Client: The target is a CN hydrolase domain-containing protein from Chloroflexota: MSTSIPSFNQYRVAAIQYEPTLGEKEKNVTALLRLVEEAAQHDARLIVLPEMATTGYCWESRSEVAPYVEPIPGPTTERFQQVAARYGSIIALGLPEVDPTTDVYYNSLALLGPEGVIGTYRKIHSYIAEPRWARVAGRKIT
The starting nanobody, numbered sequentially, is: DVQLQASGGGSVQAGGSLRLSCVASQNISDFIFVGWYRQVPGSQRERVALIYGDFISYAGSVEGRFTISRDNAKNSIYLQMNNLKPEDSAVYYCRAFNEDGYWGQGTQVTVSS

This is the structural model for those sequences.
Amino acid sequence: MSTSIPSFNQYRVAAIQYEPTLGEKEKNVTALLRLVEEAAQHDARLIVLPEMATTGYCWESRSEVAPYVEPIPGPTTERFQQVAARYGSIIALGLPEVDPTTDVYYNSLALLGPEGVIGTYRKIHSYIAEPRWARVAGRKIT
Amino acid sequence: DVQLQASGGGSVQAGGSLRLSCVASQNISDFIFVGWYRQVPGSQRERVALIYGDFISYAGSVEGRFTISRDNAKNSIYLQMNNLKPEDSAVYYCRAFNEDGYWGQGTQVTVSS
């Protein structure tokens, strides 16, 4: 064994640099999947995507973002979770979420591991919409 | 505005089958996603099955036993429930989402040992 202690949380982290095209969810997701897979192939154990990476961030209303929101788990998180499973990586994915019980939209971070969704992190907002469309801070609030 | 009428619940013995139906008052192809949820007293509603475009997913506890489907011509969403277990006892709700979500009134499923 070397004099270093590699098992002591020494792992490669990748922060994906990507400028999403507003409203082009499939284009953005396809590009991000390629970048995430490249990072995973280069031994990134934790791969972090930008906030609202799948759609872009500058939305003016609930109606504008509504076509792009997803439950978690949902189609987009499943696609990235498959990469996490293939490479043994953890992926932090930012996307617009809808809570199926409350219909509240969130700017959410889904933490995806080889076995599924590890957790979600929502900006804190229970009952008041942000001026644009959603509010977030802190841990998932249910 | 949008109305969902769920039916098909009832009592069955463990190992039995039920088919739930949900009829929508408008064209179900207009919704971004449709699905079935369930709730036991004292718990929040949980997703059972979801159709989002061509994506279909199930809760792990029902995968392999339940099948969600839809019939656009009949504006209907179905849940075929096979090999039912006592743990599947709940009120089952259909849901349709298009910017806002709409719920059916629920149908009770009771599975006895």

Consultant: Every structure and binding outcome here comes from computation rather than measurement.

Client: Would you expect F33Y+D100Y to destabilise the complex?

Consultant: Yes, it is likely destabilised, with no reliable pose. Originally, binder Phe33 rests on target Pro71 and Val98, while binder Asp100 forms a salt bridge with target Arg62. Tyrosine cannot supply that charge, though either replacement could be responsible.

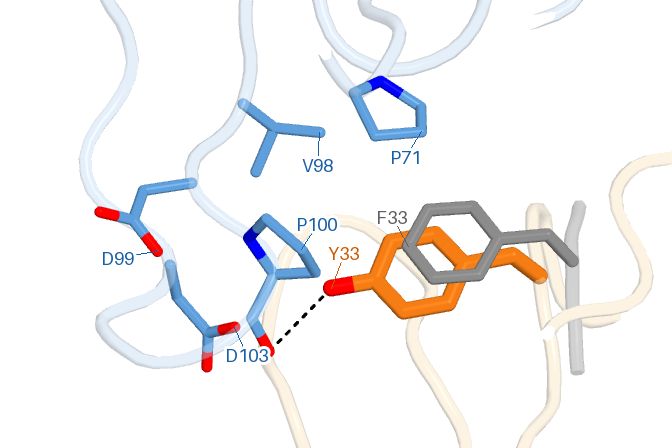
F33Y near target Pro71 and Val98, with the old side chain gray, the new one orange and target residues blue. These views use one predicted model apiece and draw its polar contacts as dashes; a bond that most other predictions lack is treated as absent in the text.

Client: Suppose someone swaps in I32Y. Is that an upgrade?

Consultant: No, a predicted downgrade. Binder Ile32, in CDR1, lies against target Pro67. The bulkier tyrosine may not fit, but its placement is too uncertain to tell.

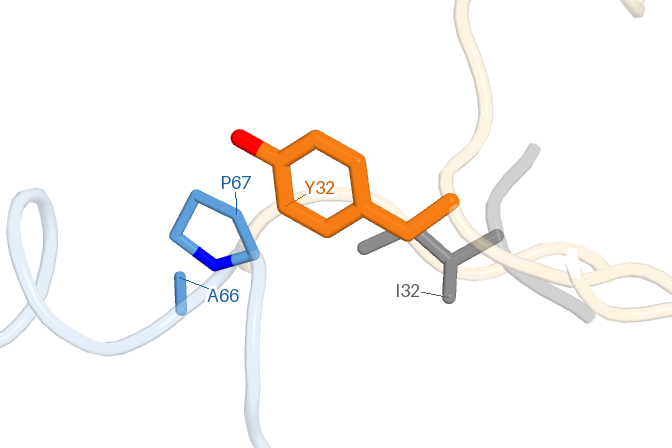
I32Y beside target Ala66 and Pro67.

Client: Does F97K+E99D enhance affinity?

Consultant: No, predicted affinity is diminished, and no convincing pose emerges. In CDR3, Phe97 covers target Val69, Val98 and Tyr105, while Glu99 hydrogen-bonds to target Arg62, Ser63 and Tyr105. Losing the ring or shortening the acid could disturb this arrangement.

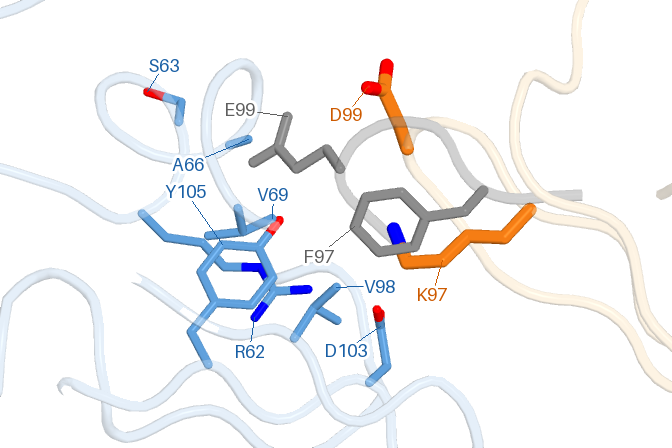
F97K+E99D around target Arg62, Ser63, Val98 and Tyr105.

Client: How does F33Y+Y52K affect the favourability of binding?

Consultant: It goes down in the prediction, leaving the pose unresolved. Binder Tyr52, in CDR2, hydrogen-bonds to target Lys25 and the Val69 backbone, and contacts Glu70, Pro71 and Pro75. Lysine probably covers those prolines poorly, although its effect is mixed with that of Tyr33.

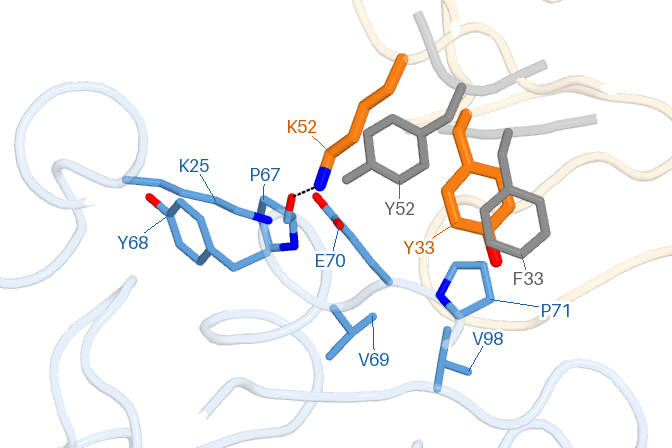
F33Y+Y52K near target Lys25, Val69 and Pro71.

Client: Does Y52W+F97R hold onto the target as well as before?

Consultant: Yes, and even better, as modelled, so it becomes the baseline. Trp52 gives up tyrosine's hydrogen bonds but keeps target Glu70, Pro71 and Pro75 and adds Val98. Arg97 trades hydrophobic packing for a salt bridge with target Asp103, despite the like charge of target Arg62 nearby. The interface also shifts: binder Ile32 leaves target Pro67, and binder Phe33 moves to target Pro100. Either replacement may contribute.

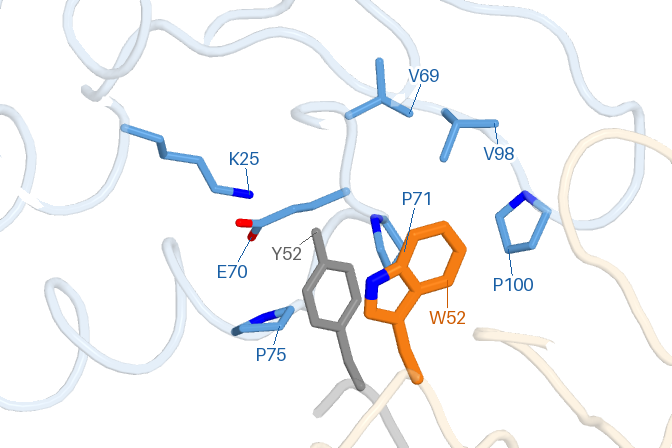
Y52W with target Glu70, Pro71, Pro75 and Val98.

Client: Statement: F33Y+F55Y would impair recognition. True?

Consultant: True, predicted recognition is severely impaired. Binder Phe33 sits on target Pro100, and binder Phe55, in CDR2, spans target Pro73, Gly74, Pro75 and Glu78. Each ring gains only a hydroxyl, yet no dependable pose results. The contacts don't explain why.

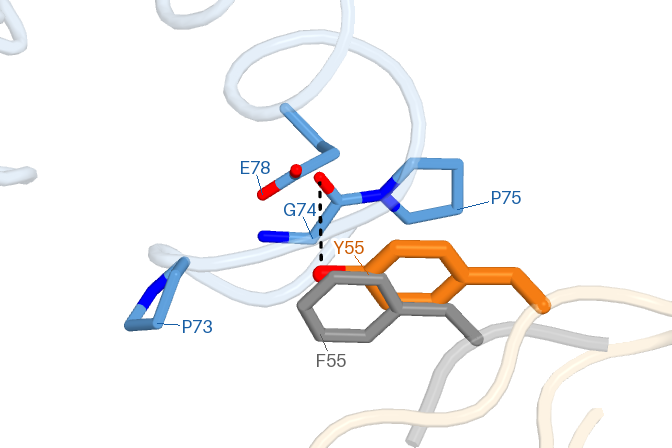
F55Y beside target Pro73, Gly74, Pro75 and Glu78.

Client: Would you expect L50F+F55Y to destabilise the complex?

Consultant: No, it is likely stabilised, and both replacements carry forward. Leu50, in CDR2, has no consistent partner in the baseline, whereas Phe50 reaches target Pro71. Tyr55 keeps the same neighbours as phenylalanine, so the new ring against proline is the likelier explanation.

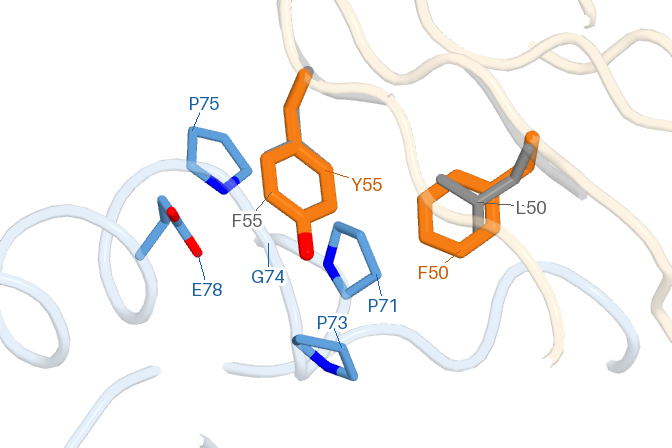
L50F+F55Y along target Pro71, Pro73 and Pro75.

Client: Would Y55F+D100K be an upgrade?

Consultant: Yes, a predicted upgrade, giving a new baseline. Binder Phe55 covers the same patch as tyrosine, and binder residue 100 only grazes target Asp103 before and after. Reversing the charge near that acid may help, but the two effects aren't separated.

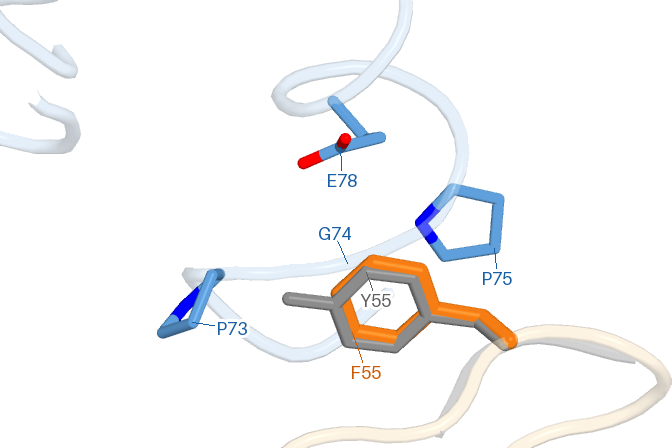
Y55F against target Pro73, Gly74, Pro75 and Glu78.

Client: Does F33Y alone enhance affinity over this baseline?

Consultant: Yes, computed affinity is enhanced, and Tyr33 stays. This CDR1 ring still rests on target Pro100, which binder Trp52 now reaches too, while binder Arg95 gains a hydrogen bond to the target's Thr101 backbone. The benefit may come from neighbours settling. Earlier mutants containing F33Y fare worse, so context seems to matter.

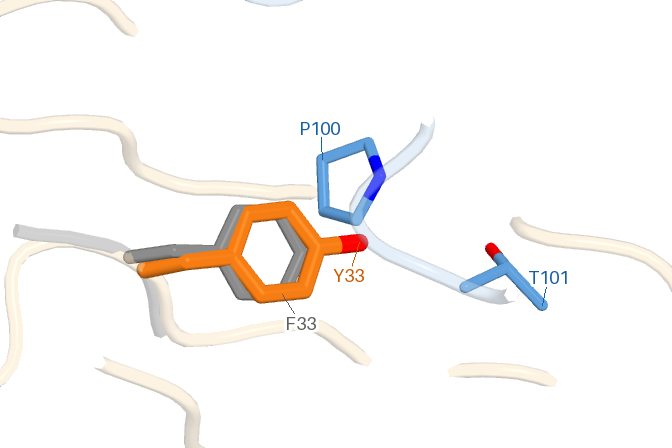
F33Y beside target Pro100 and Thr101.

Client: How does W52Y+R97F affect the favourability of binding?

Consultant: It goes down sharply, according to the prediction, with no trustworthy pose. These reversions remove the broad tryptophan ring contacting target Pro71, Pro75, Val98 and Pro100, together with the salt bridge to target Asp103. Both losses could matter.

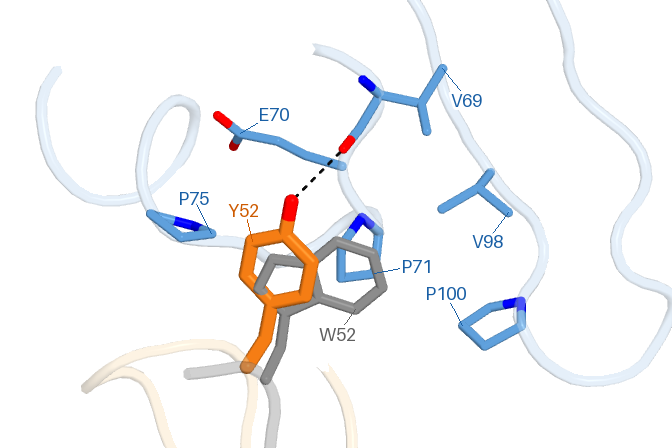
W52Y among target Pro71, Pro75, Val98 and Pro100.

Client: Does F50L+F55Y hold on as well as the baseline?

Consultant: No, it is predicted to hold on far less well, and its placement is uncertain. Binder Tyr55 has already appeared in an improved mutant, so suspicion falls on losing the Phe50 ring from target Pro71.

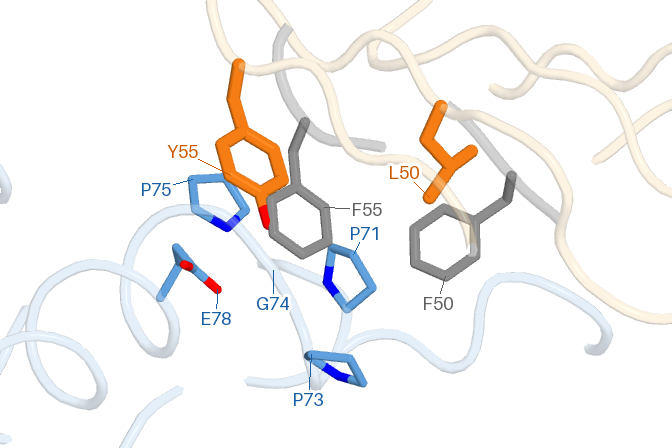
F50L+F55Y near target Pro71, Pro73 and Pro75.

Client: Statement: R97F alone would impair recognition. True?

Consultant: True, modelled recognition is impaired. Binder Phe97 touches target Val98, Pro100 and Asp103, and binder Glu99 regains contact with target Arg62 and Ala66. That apparently cannot make up for arginine's salt bridge. The milder drop than with W52Y+R97F suggests that Trp52 matters as well.

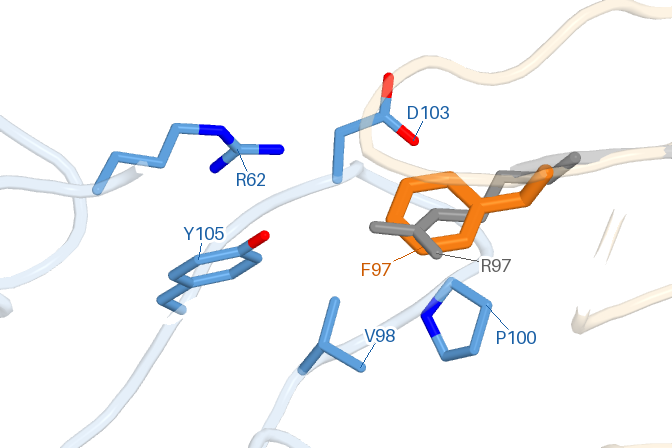
R97F near target Val98, Pro100 and Asp103.

Client: Would you expect F50W to destabilise the complex?

Consultant: Yes, it is likely destabilised a great deal. Binder Trp50 loses target Pro71 and merely brushes Pro73. Binder Arg47 picks up target Pro100, but Trp52 lets go of it. The larger ring seems to upset the fit.

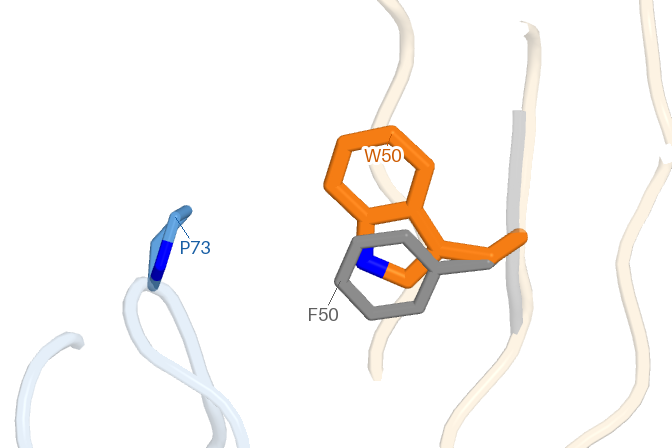
F50W near target Pro73, with the old binder laid onto the new pose.

Client: Suppose someone swaps in Y33F+F50L. An upgrade?

Consultant: No, a large predicted downgrade. Binder Phe33 keeps target Pro100, but Leu50 finds no lasting contact, and binder Trp52 and Arg97 both lose Pro100. Leucine is probably too short to reach target Pro71 here, though the missing hydroxyl may also count.

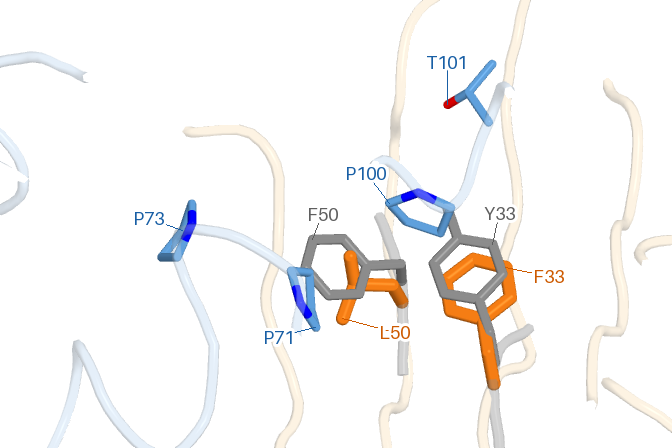
Y33F+F50L around target Pro71 and Pro100.

Client: Does W52M enhance affinity?

Consultant: No, expected affinity is greatly diminished, with no credible pose. Flexible methionine presumably cannot replace the wide, flat surface that binder Trp52 offers to target Glu70, Pro71, Pro75, Val98 and Pro100.

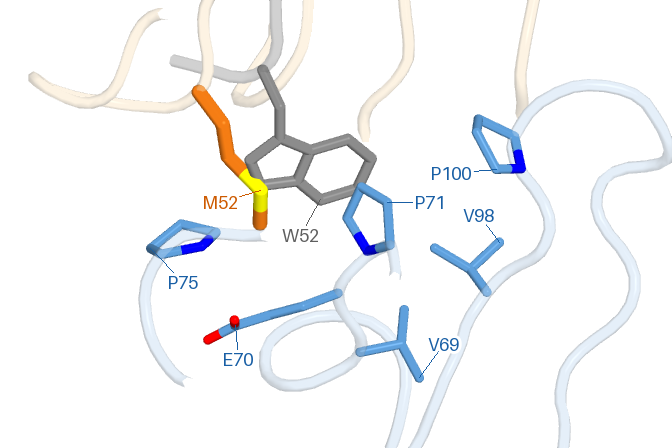
W52M among target Glu70, Pro71, Pro75, Val98 and Pro100.

Client: Which design comes out best overall?

Consultant: The one carrying F33Y+L50F+Y52W+F97R+D100K, which has a confidently modelled interface and is predicted to bind far better than the start: DVQLQASGGGSVQAGGSLRLSCVASQNISDFIYVGWYRQVPGSQRERVAFIWGDFISYAGSVEGRFTISRDNAKNSIYLQMNNLKPEDSAVYYCRARNEKGYWGQGTQVTVSS

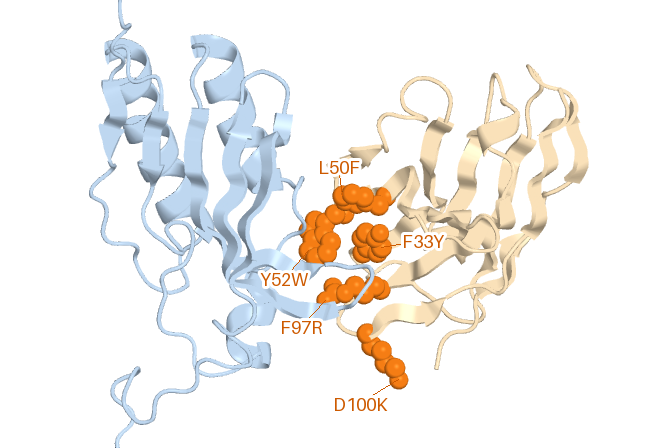
The final complex, with the target pale blue, the binder pale orange and side chains differing from the start as orange spheres.

Client: So what does this target want from a binder?

Consultant: The predictions favor aromatic rings over its proline-rich surface. That means binder Phe50 on target Pro71, binder Trp52 across target Pro71, Pro75, Val98 and Pro100, and binder Phe55 along target Pro73 to Pro75. Once these are in place, binder Tyr33 is preferred on target Pro100.

They also favor positive charge facing target Asp103, supplied by binder Arg95 and Arg97. Arg95 and the framework's Tyr37 add hydrogen bonds to target Thr101, though neither is varied here. The case for binder Lys100 is less clear.

In this setting, the predictions argue against leucine or tryptophan at binder position 50, smaller side chains at 52, and trading the charge at 97 for a phenyl ring.